User: The target is a Ricin B lectin domain-containing protein from Actinomadura, and the binder is a 65-residue minibinder.
Target sequence: MRRPSKTGRRAALLTAATACLSLAAGPGATAAEARAAKPGPFYWIISVSSGKALMPYEHSKAAQAPIVQSLQGDYGAQHWKIEGAGNLRVLRNRHSKHCVMASLPAGGLLRQFHCRDYWDQEPNSATRQTWIPSGYDDMWAGKPITWRSYYGGLGCITVYGAAAFNKPCDGSVKQQFRLVHVPGT
Starting binder sequence: MSDDDDDAVNAELDRYVNRLEELVHRSGSDTAASDKVIRQVFRFQMQNKTRAAIAYLKAVLAKLE

The two are predicted to dock like this:
């Protein structure tokens, strides 16, 4: 009898790897699942221009809370998981569990919002939460990169003052960021 | 008026933010005081009042200098 997927059609497709767990073969599969259950890796997203880390305003867990830059510290609100496939990335906050979302139209504040598989329900929100790094290898190497919104015309993550925005991509240092790995994650 | 059309004003804001933070760092002062000022700057940015944020920072810096 074929085991159903975990939940729903999207979860069923995502659980193809889980279906292989019917094998009680060796501790290796269990150990791999235990390693996969670890949180992380997590990163600070550091502005090249200011040296500050992106985070939700006041460590907020609220949807729609604005994203700010703040002095780097070891806070879960400053830790981000860089999820996705290839050059299409979602920036999930460790503390709030929300994803960075571009404002529509361009020029507004970045905010966090519920991370969604948006292709089925809210494709506008999903594409506004999807970011394209200017260089995939540079991104993982912790070199300066830009974050361009996958939603066309919304521009790049940009910092001024305390705030973060999505503004037309201009190559300026205000639009350059580095991933810095959070030790132990 | 959109702040997207006035990148020069945003750059000016950054210069004043940097000056404040440099003064606090040099003085060895508690960053809690600068945090309060920076939170007020952000509140102006939320309201699209970047020039008010600059004016506020100028007043704060005048008292610190």
């Amino acid at each position: 009898m074929r085991r159903p997927s975990k939940t729903g059609r999207r979860a069923a497709l995502l659980t193809a790897a889980t279906a292989c767990l019917s094998l009680a073969a060796g501790p290796g599969a269990t150990a791999a699942e235990a390693r996969a259950a670890k949180p992380g890796p997590f990163y600070w997203i550091i502005s090249v221009s200011s040296g500050k880390a992106l985070m939700p305003y006041e460590h907020s867990k609220a949807a729609q809370a604005p994203i700010v830059q703040s002095l780097q510290g070891d806070y879960g609100a400053q830790h981000w998981k860089i999820e996705g496939a290839g050059n299409l990335r979602v920036l999930r906050n460790r503390h709030s569990k929300h994803c960075v979302m571009a404002s529509l139209p361009a020029g507004g504040l970045l905010r966090q919002f519920h991370c969604r598989d948006y292709w089925d329900q809210e494709p506008n929100s999903a594409t506004r939460q999807t970011w394209i790094p200017s260089g995939y290898d540079d991104m993982w190497a912790g070199k300066p990169i830009t974050w361009r919104s996958y939603y066309g015309g919304l521009g790049c993550i940009t910092v001024y003052g305390a705030a973060a925005f999505n503004k037309p991509c201009d190559g300026s240092v205000k639009q350059q960021f580095r991933l810095v790995h959070v030790p132990g994650t | 008026m959109s702040d997207d059309d006035d990148d020069a004003v945003n750059a000016e804001l950054d210069r004043y933010v940097n000056r404040l933070e440099e003064l606090v760092h040099r003085s060895g002062s508690d960053t809690a005081a600068s945090d309060k000022v920076i939170r007020q700057v952000f509140r102006f940015q939320m309201q699209n009042k970047t020039r008010a944020a600059i004016a506020y920072l100028k007043a704060v810096l005048a008292k610190l200098e």
How does the starting design sit?

Advisor: Two binder helices lie across the target. On helix 1, N10 and D14 rest against the target's Y160 and L13 against its G161. D14 also hydrogen-bonds to the backbone of G161 and pairs with the positive K174, while E21 pairs with K52. D7 sits near D170, a like charge. On helix 2, F42 covers the target's Y57, P66, V68, A162 and A163, M46 meets L109, and the Q45 side chain hydrogen-bonds to the backbone of Y160, A162 and A163. All structures and binding effects discussed here are computational predictions, not measurements, so real binding remains unknown.

User: Take the mutant D30S, D35E, F42A. What does it change?

Advisor: D30, in the loop, and D35, on helix 2, have no steady target contact; F42 has the broad nonpolar contact just described. Together, the substitutions are expected to enhance affinity strongly, and this mutant becomes the parent sequence. A42 keeps only the target's Y57, but binder V41 now meets A162, M46 reaches Y57, and N10 hydrogen-bonds to Y160. The smaller side chain may let its neighbors settle closer, though the three substitutions aren't separated.

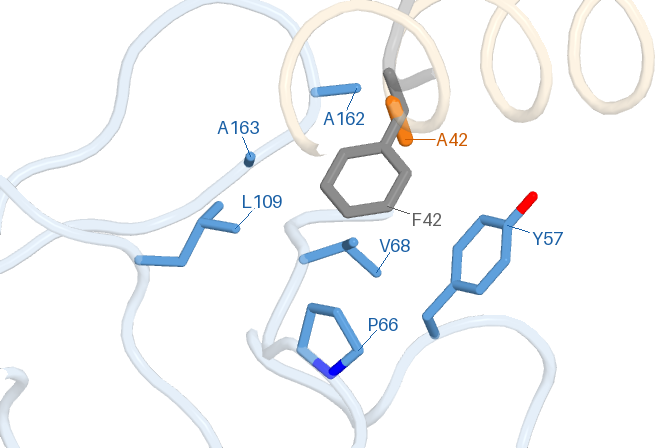
F42A in close-up, with the old side chain gray, the new one orange, and target residues including Y57, P66 and A162 blue. Only one of the repeated predictions is pictured each time, with dashes for its possible hydrogen bonds; some don't hold up in repeat predictions, and the text doesn't count them.

User: Now L13A, R39H and A42M together?

Advisor: L13 lies against the target's G161, R39 hydrogen-bonds to Y57 through its own backbone, and A42 touches Y57. Predicted binding is greatly reduced, and the parent sequence stays. The model gives no dependable placement for the new side chains. Losing nonpolar bulk at 13 may contribute, but the trio can't be untangled.

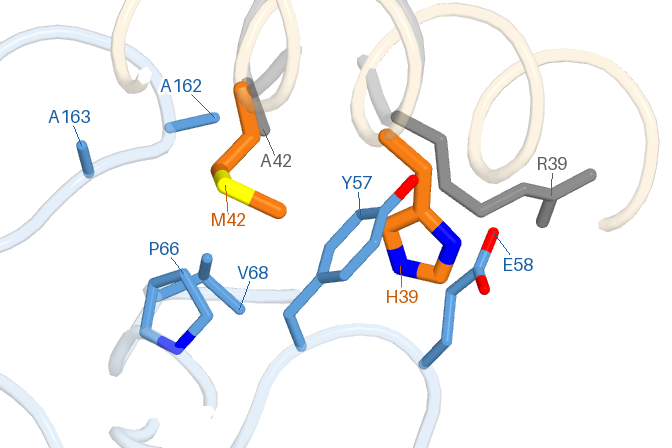
A42M and R39H beside target residues Y57, E58 and V68.

User: What about I38Y, R39K and A42L?

Advisor: I38 rests on the target's A162; R39 and A42 both meet Y57, as before. This mutant is expected to reduce affinity by a large margin, so it isn't carried forward. K39 gains a salt bridge with the target's E58, and L42 reaches Y57, V68 and A163. Yet Y38 only grazes K52 and A162, and contacts from binder T31, V41 and Q45 disappear. The added bulk may disturb its neighbors, outweighing the new contacts.

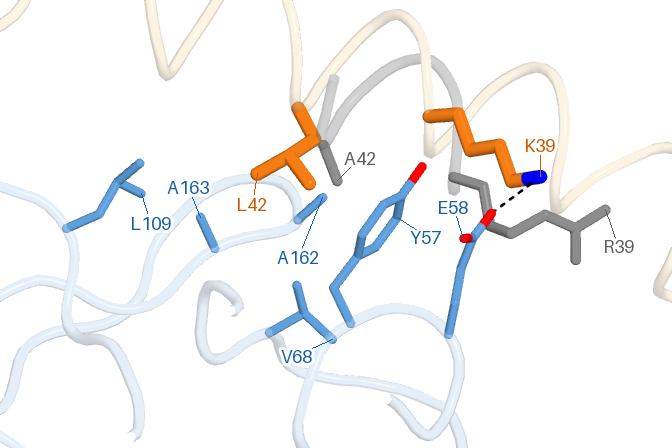
A42L and R39K near target residues Y57, E58, V68 and A163.

User: And V41G alone?

Advisor: V41 sits against the target's A162. Taking its side chain away leaves predicted binding far weaker, and the parent sequence is kept. G41 has no reliably modelled position. Glycine offers no side chain for A162 and also tends to loosen a helix; either could matter.

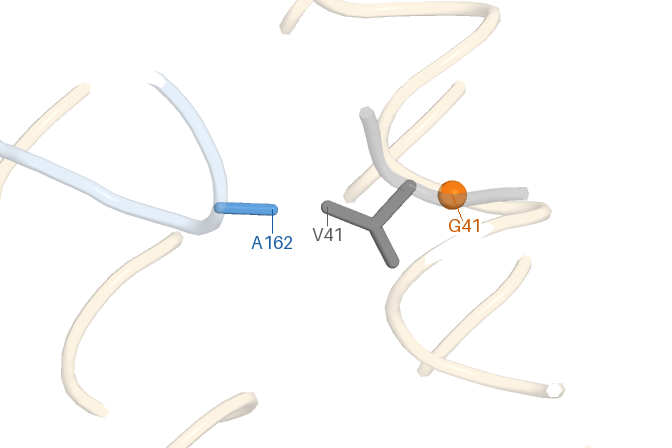
V41G, laid onto the parent's pose, beside the target's A162.

User: Does Q45 tolerate an aromatic ring, as in Q45F?

Advisor: The Q45 side chain hydrogen-bonds to the backbone of the target's Y160, A162 and A163, and also lies against G161 and A163. With phenylalanine there, predicted binding is reduced severely; the parent sequence stands. F45 can't be placed with confidence. Its side chain cannot form hydrogen bonds like glutamine's, which probably explains much of the loss.

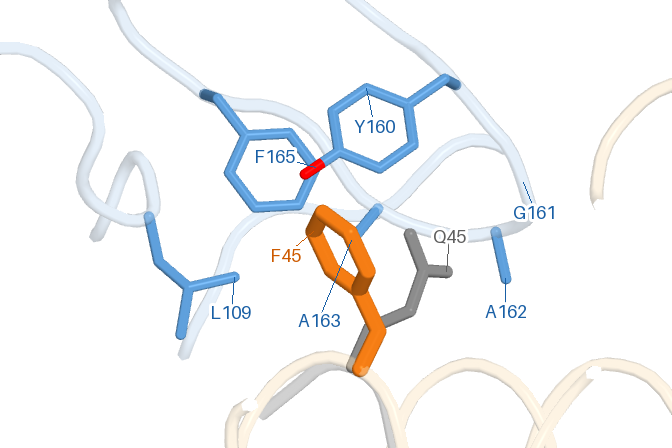
Q45F, laid onto the parent's pose, among target residues Y160, G161, A162 and A163.

User: How does I38W fare?

Advisor: I38 makes nonpolar contact with the target's A162. The substitution is expected to reduce affinity greatly, leaving the parent sequence in place. W38 only skims K52 and A162, and N10 loses its hydrogen bond to Y160. The large, rigid ring system is probably a poor fit here.

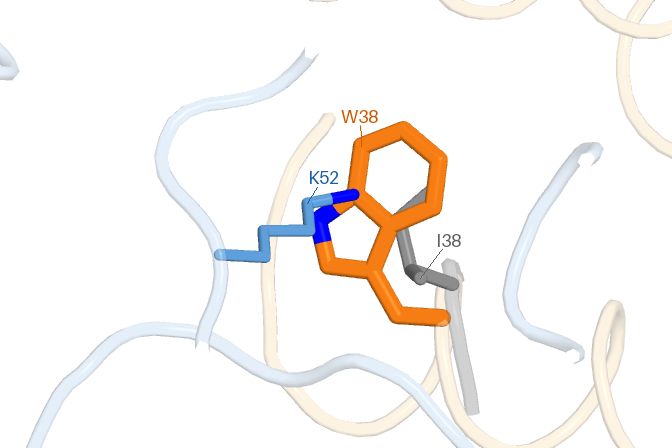
I38W near the target's K52, with the old binder laid onto the new pose.

User: D14E keeps the charge. Is that enough?

Advisor: D14 touches the target's Y160, hydrogen-bonds to the backbone of G161 and forms a salt bridge with K174. Predicted binding drops sharply with glutamate, and the parent sequence remains. E14 has no trustworthy position in the model. Since the charge is unchanged, the extra length is the likely problem.

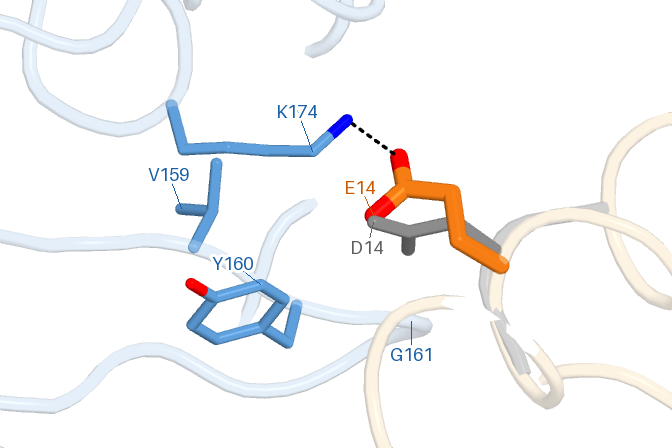
D14E beside target residues Y160, G161 and K174.

User: Next, L13F, D14S and E21Q?

Advisor: L13 meets the target's G161, D14 has the contacts just listed, and E21 pairs with K52. This mutant is predicted to bind far more weakly and is set aside. None of the three new side chains is placed reliably. D14S and E21Q both remove negative charges that face target lysines, a plausible cause, but L13F may share in it.

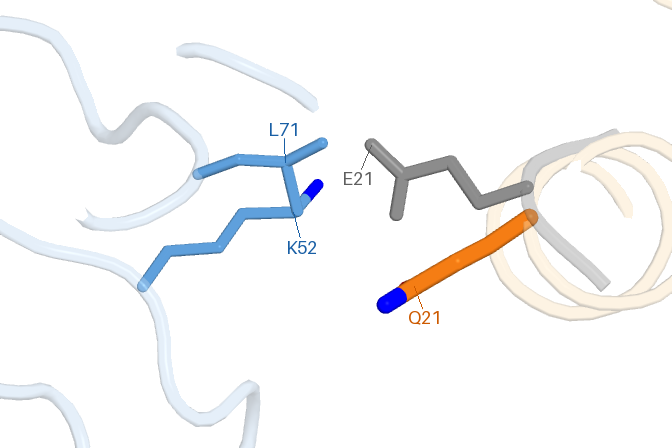
E21Q, laid onto the parent's pose, near target residues K52 and L71.

User: And L13F with D14P and R39E?

Advisor: L13 and D14 again start from G161, Y160 and K174 on the target, and R39 from its backbone hydrogen bond to Y57. A large loss of affinity is expected, and the parent sequence doesn't change. The new contacts can't be read with confidence. Proline removes the charge at 14 and commonly disrupts helices, while R39E puts a negative charge near the target's E58; their shares are unknown.

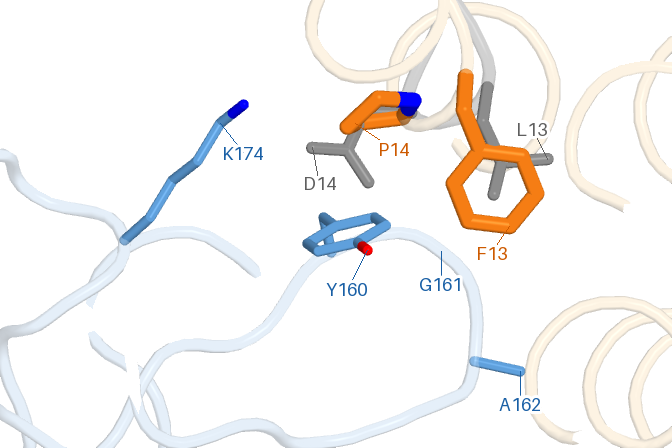
D14P and L13F, laid onto the parent's pose, near target residues Y160, G161 and K174.

User: What does I38M do?

Advisor: I38 rests on the target's A162. Predicted binding is improved, and I38M joins the parent sequence. M38 still lies against A162, although N10 loses its hydrogen bond to Y160. Methionine is nonpolar like isoleucine but more flexible, which may help it fit; the contacts alone don't explain the gain.

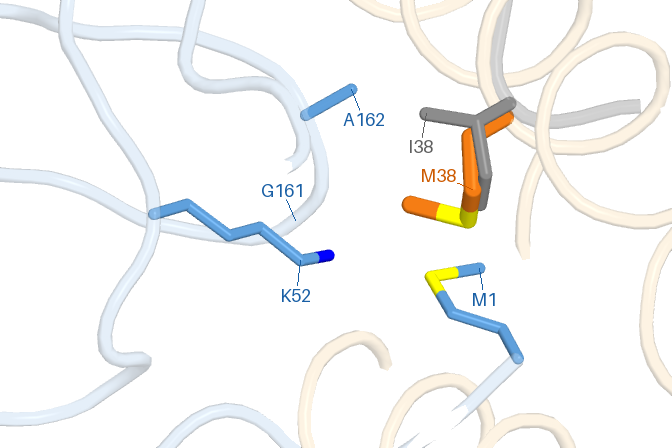
I38M near target residues K52, G161 and A162.

User: Then V17H with A42Y?

Advisor: V17 makes only slight contact with the target's K52 and G161, while A42 sits against Y57. The pair is expected to reduce affinity strongly, so the parent sequence holds. Neither new side chain has a dependable placement. Bulk at 42 may be unwelcome, but V17H could also contribute.

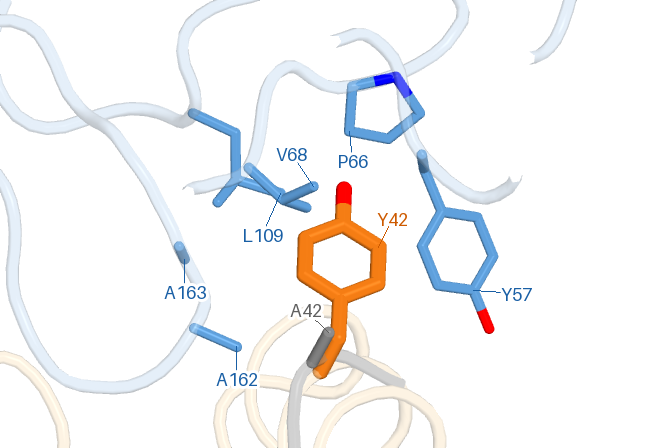
A42Y among target residues Y57, P66, V68 and A163.

User: How about L13H, E22W and T31Q?

Advisor: L13 covers the target's G161, T31 touches L71, and E22 has no steady target contact. Predicted binding is much reduced, and the mutant is dropped. The model doesn't settle the new side chains. Swapping nonpolar leucine for polar histidine may hurt, though no single substitution can be blamed.

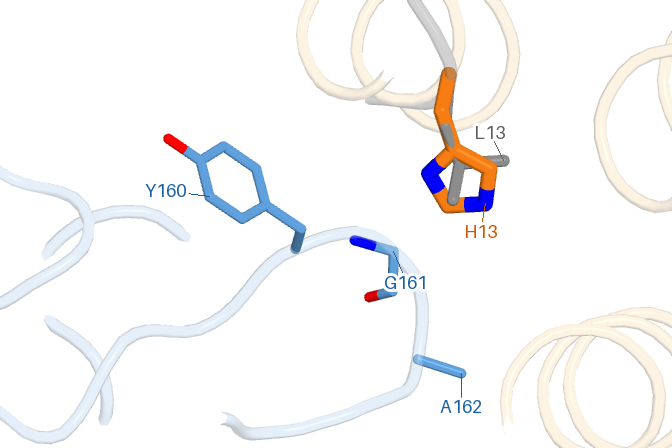
L13H, laid onto the parent's pose, near target residues Y160, G161 and A162.

User: Consider D7I, S34T and E35Y.

Advisor: D7 lightly touches the target's Y160, S34 has no steady contact, and E35 lies against L71. Predicted binding is essentially unchanged, so the parent sequence is retained. I7 grazes Y160 and D170, Y35 hydrogen-bonds to E58, and binder R39 now meets Y57. Those gains may be offset by losing the contact with L71.

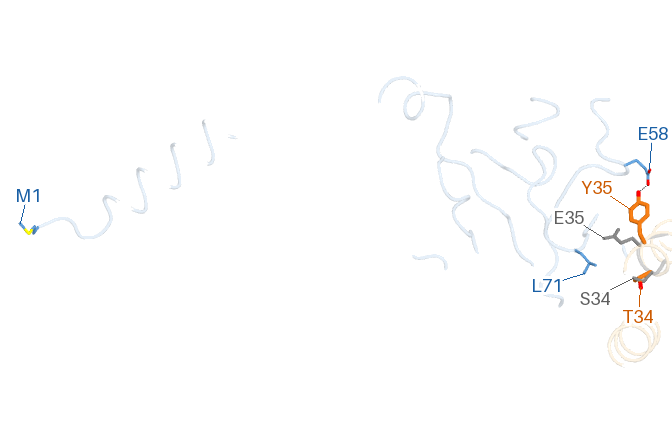
E35Y and S34T near target residues E58 and L71.

User: Would R39W gain from a larger surface?

Advisor: R39 makes slight contact with the target's Y57 and E58. Tryptophan is expected to reduce affinity, though not drastically, and isn't adopted. W39 does cover M55, Y57, E58 and V68, but binder D6 loses its salt bridge with K167. Losing arginine's positive charge near E58 may also count against it.

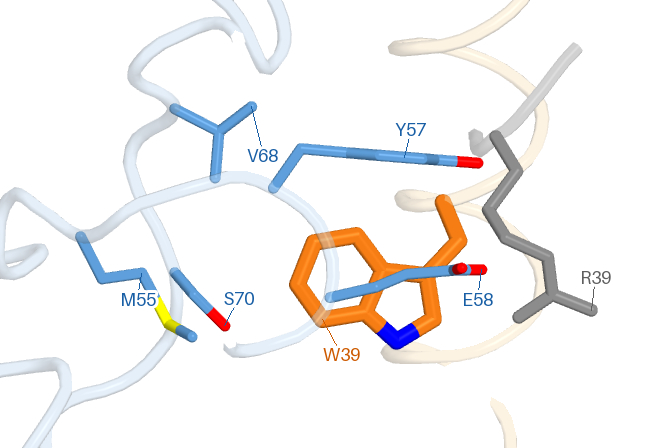
R39W beside target residues M55, Y57, E58 and V68.

User: What if the charge at 14 is reversed, with D14R?

Advisor: D14 still holds the target's Y160, the G161 backbone and K174. Predicted binding falls steeply, and the parent sequence stays as it is. R14 has no reliable modelled position. A positive side chain would probably repel K174 where aspartate attracts it.

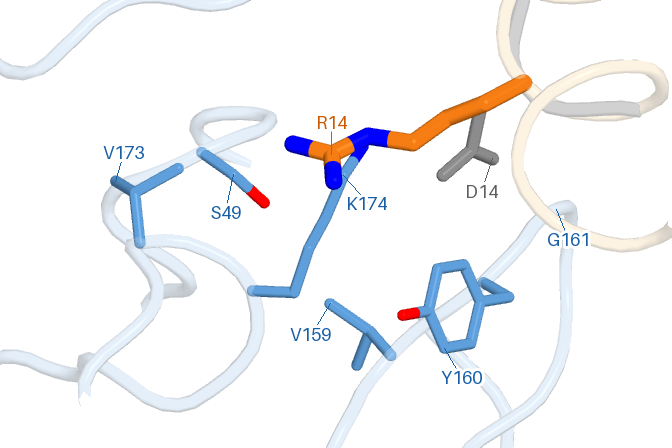
D14R, laid onto the parent's pose, near target residues Y160, G161 and K174.

User: And D7R with A11D?

Advisor: Both D7 and A11 only brush the target's Y160. Together the substitutions improve predicted binding, and both enter the parent sequence. R7 now also reaches D170, and D11 reaches K174, all lightly. Each puts a charge near its opposite on the target, a likely benefit, though the two aren't tested apart.

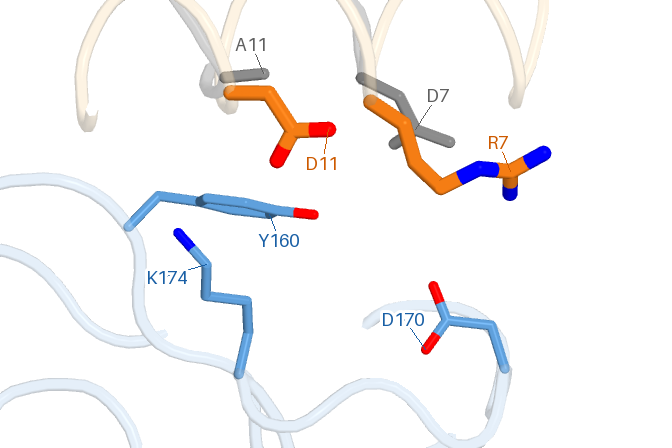
D7R and A11D near target residues Y160, D170 and K174.

User: Now D6F, R7Y and V41A?

Advisor: D6 forms a salt bridge with the target's K167, R7 lightly touches Y160 and D170, and V41 grazes A162. Predicted binding is reduced, and the parent sequence is unaltered. F6 covers Y160, F165 and K167, Y7 meets Y160 and K167, and the R39 backbone hydrogen-bonds to Y57, but A41 has no steady contact. Extra aromatic contact may not repay the lost charge pairing.

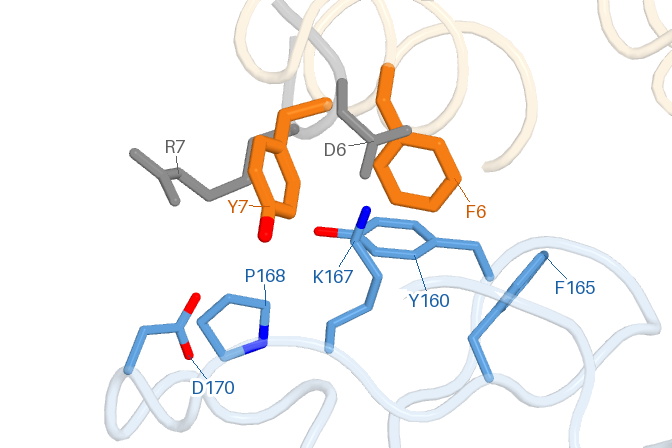
D6F and R7Y near target residues Y160, F165, K167 and D170.

User: What about N10F and Q45D?

Advisor: N10 rests on the target's Y160; the Q45 side chain has its hydrogen bonds to the backbone of Y160, A162 and A163. The mutant is expected to reduce affinity heavily, and the parent sequence is kept. Neither new side chain is placed with confidence. Aspartate is shorter than glutamine and charged, so it may not replace those bonds, but N10F may matter too.

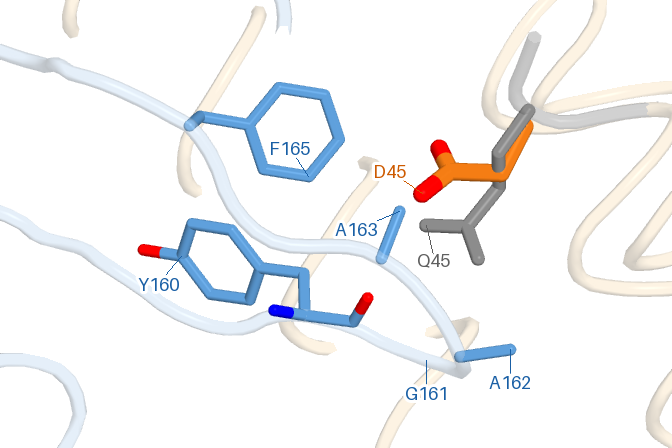
Q45D, laid onto the parent's pose, near target residues Y160, G161, A162 and A163.

User: Which design stands as the overall best?

Advisor: It's the parent sequence carrying D7R, A11D, D30S, D35E, I38M and F42A, with predicted binding far better than the start.
Final binder sequence: MSDDDDRAVNDELDRYVNRLEELVHRSGSSTAASEKVMRQVARFQMQNKTRAAIAYLKAVLAKLE

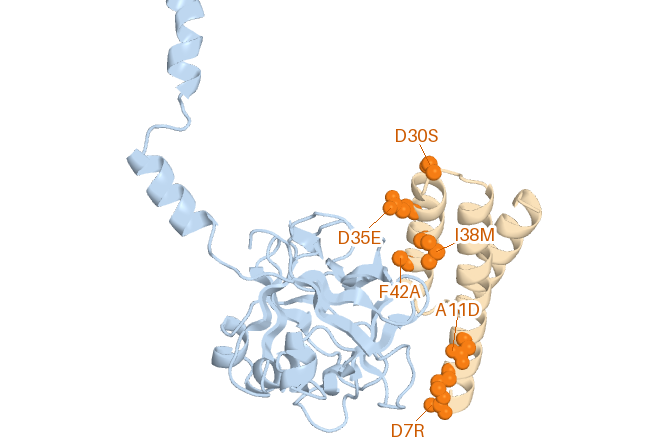
The whole final complex, with the target pale blue, the binder pale orange, and side chains that differ from the start as orange spheres.

User: So what does this target want from a binder?

Advisor: The predictions favor a precise polar core. Position 14 needs aspartate for the target's Y160, G161 and K174: glutamate and arginine, each tested alone, are both heavily penalized. Position 45 needs glutamine for the backbone of Y160, A162 and A163; phenylalanine alone costs a great deal of predicted affinity.

Around that core, fit counts for more than bulk. Position 38 favors flexible, nonpolar methionine against G161 and A162, and tryptophan is a poor substitute. Valine at 41 is better than glycine. Alanine at 42 and leucine at 13 look best kept, but their replacements were only tried in combinations.

At the edges, the predictions favor charges opposite to the target's: D6 toward K167, E21 toward K52, and probably R7 near D170 and D11 near K174, though none of these was tested alone. Arginine at 39, beside E58, is preferred to tryptophan. Avoid trading these charges for aromatic surface, since more contact doesn't reliably mean stronger predicted binding.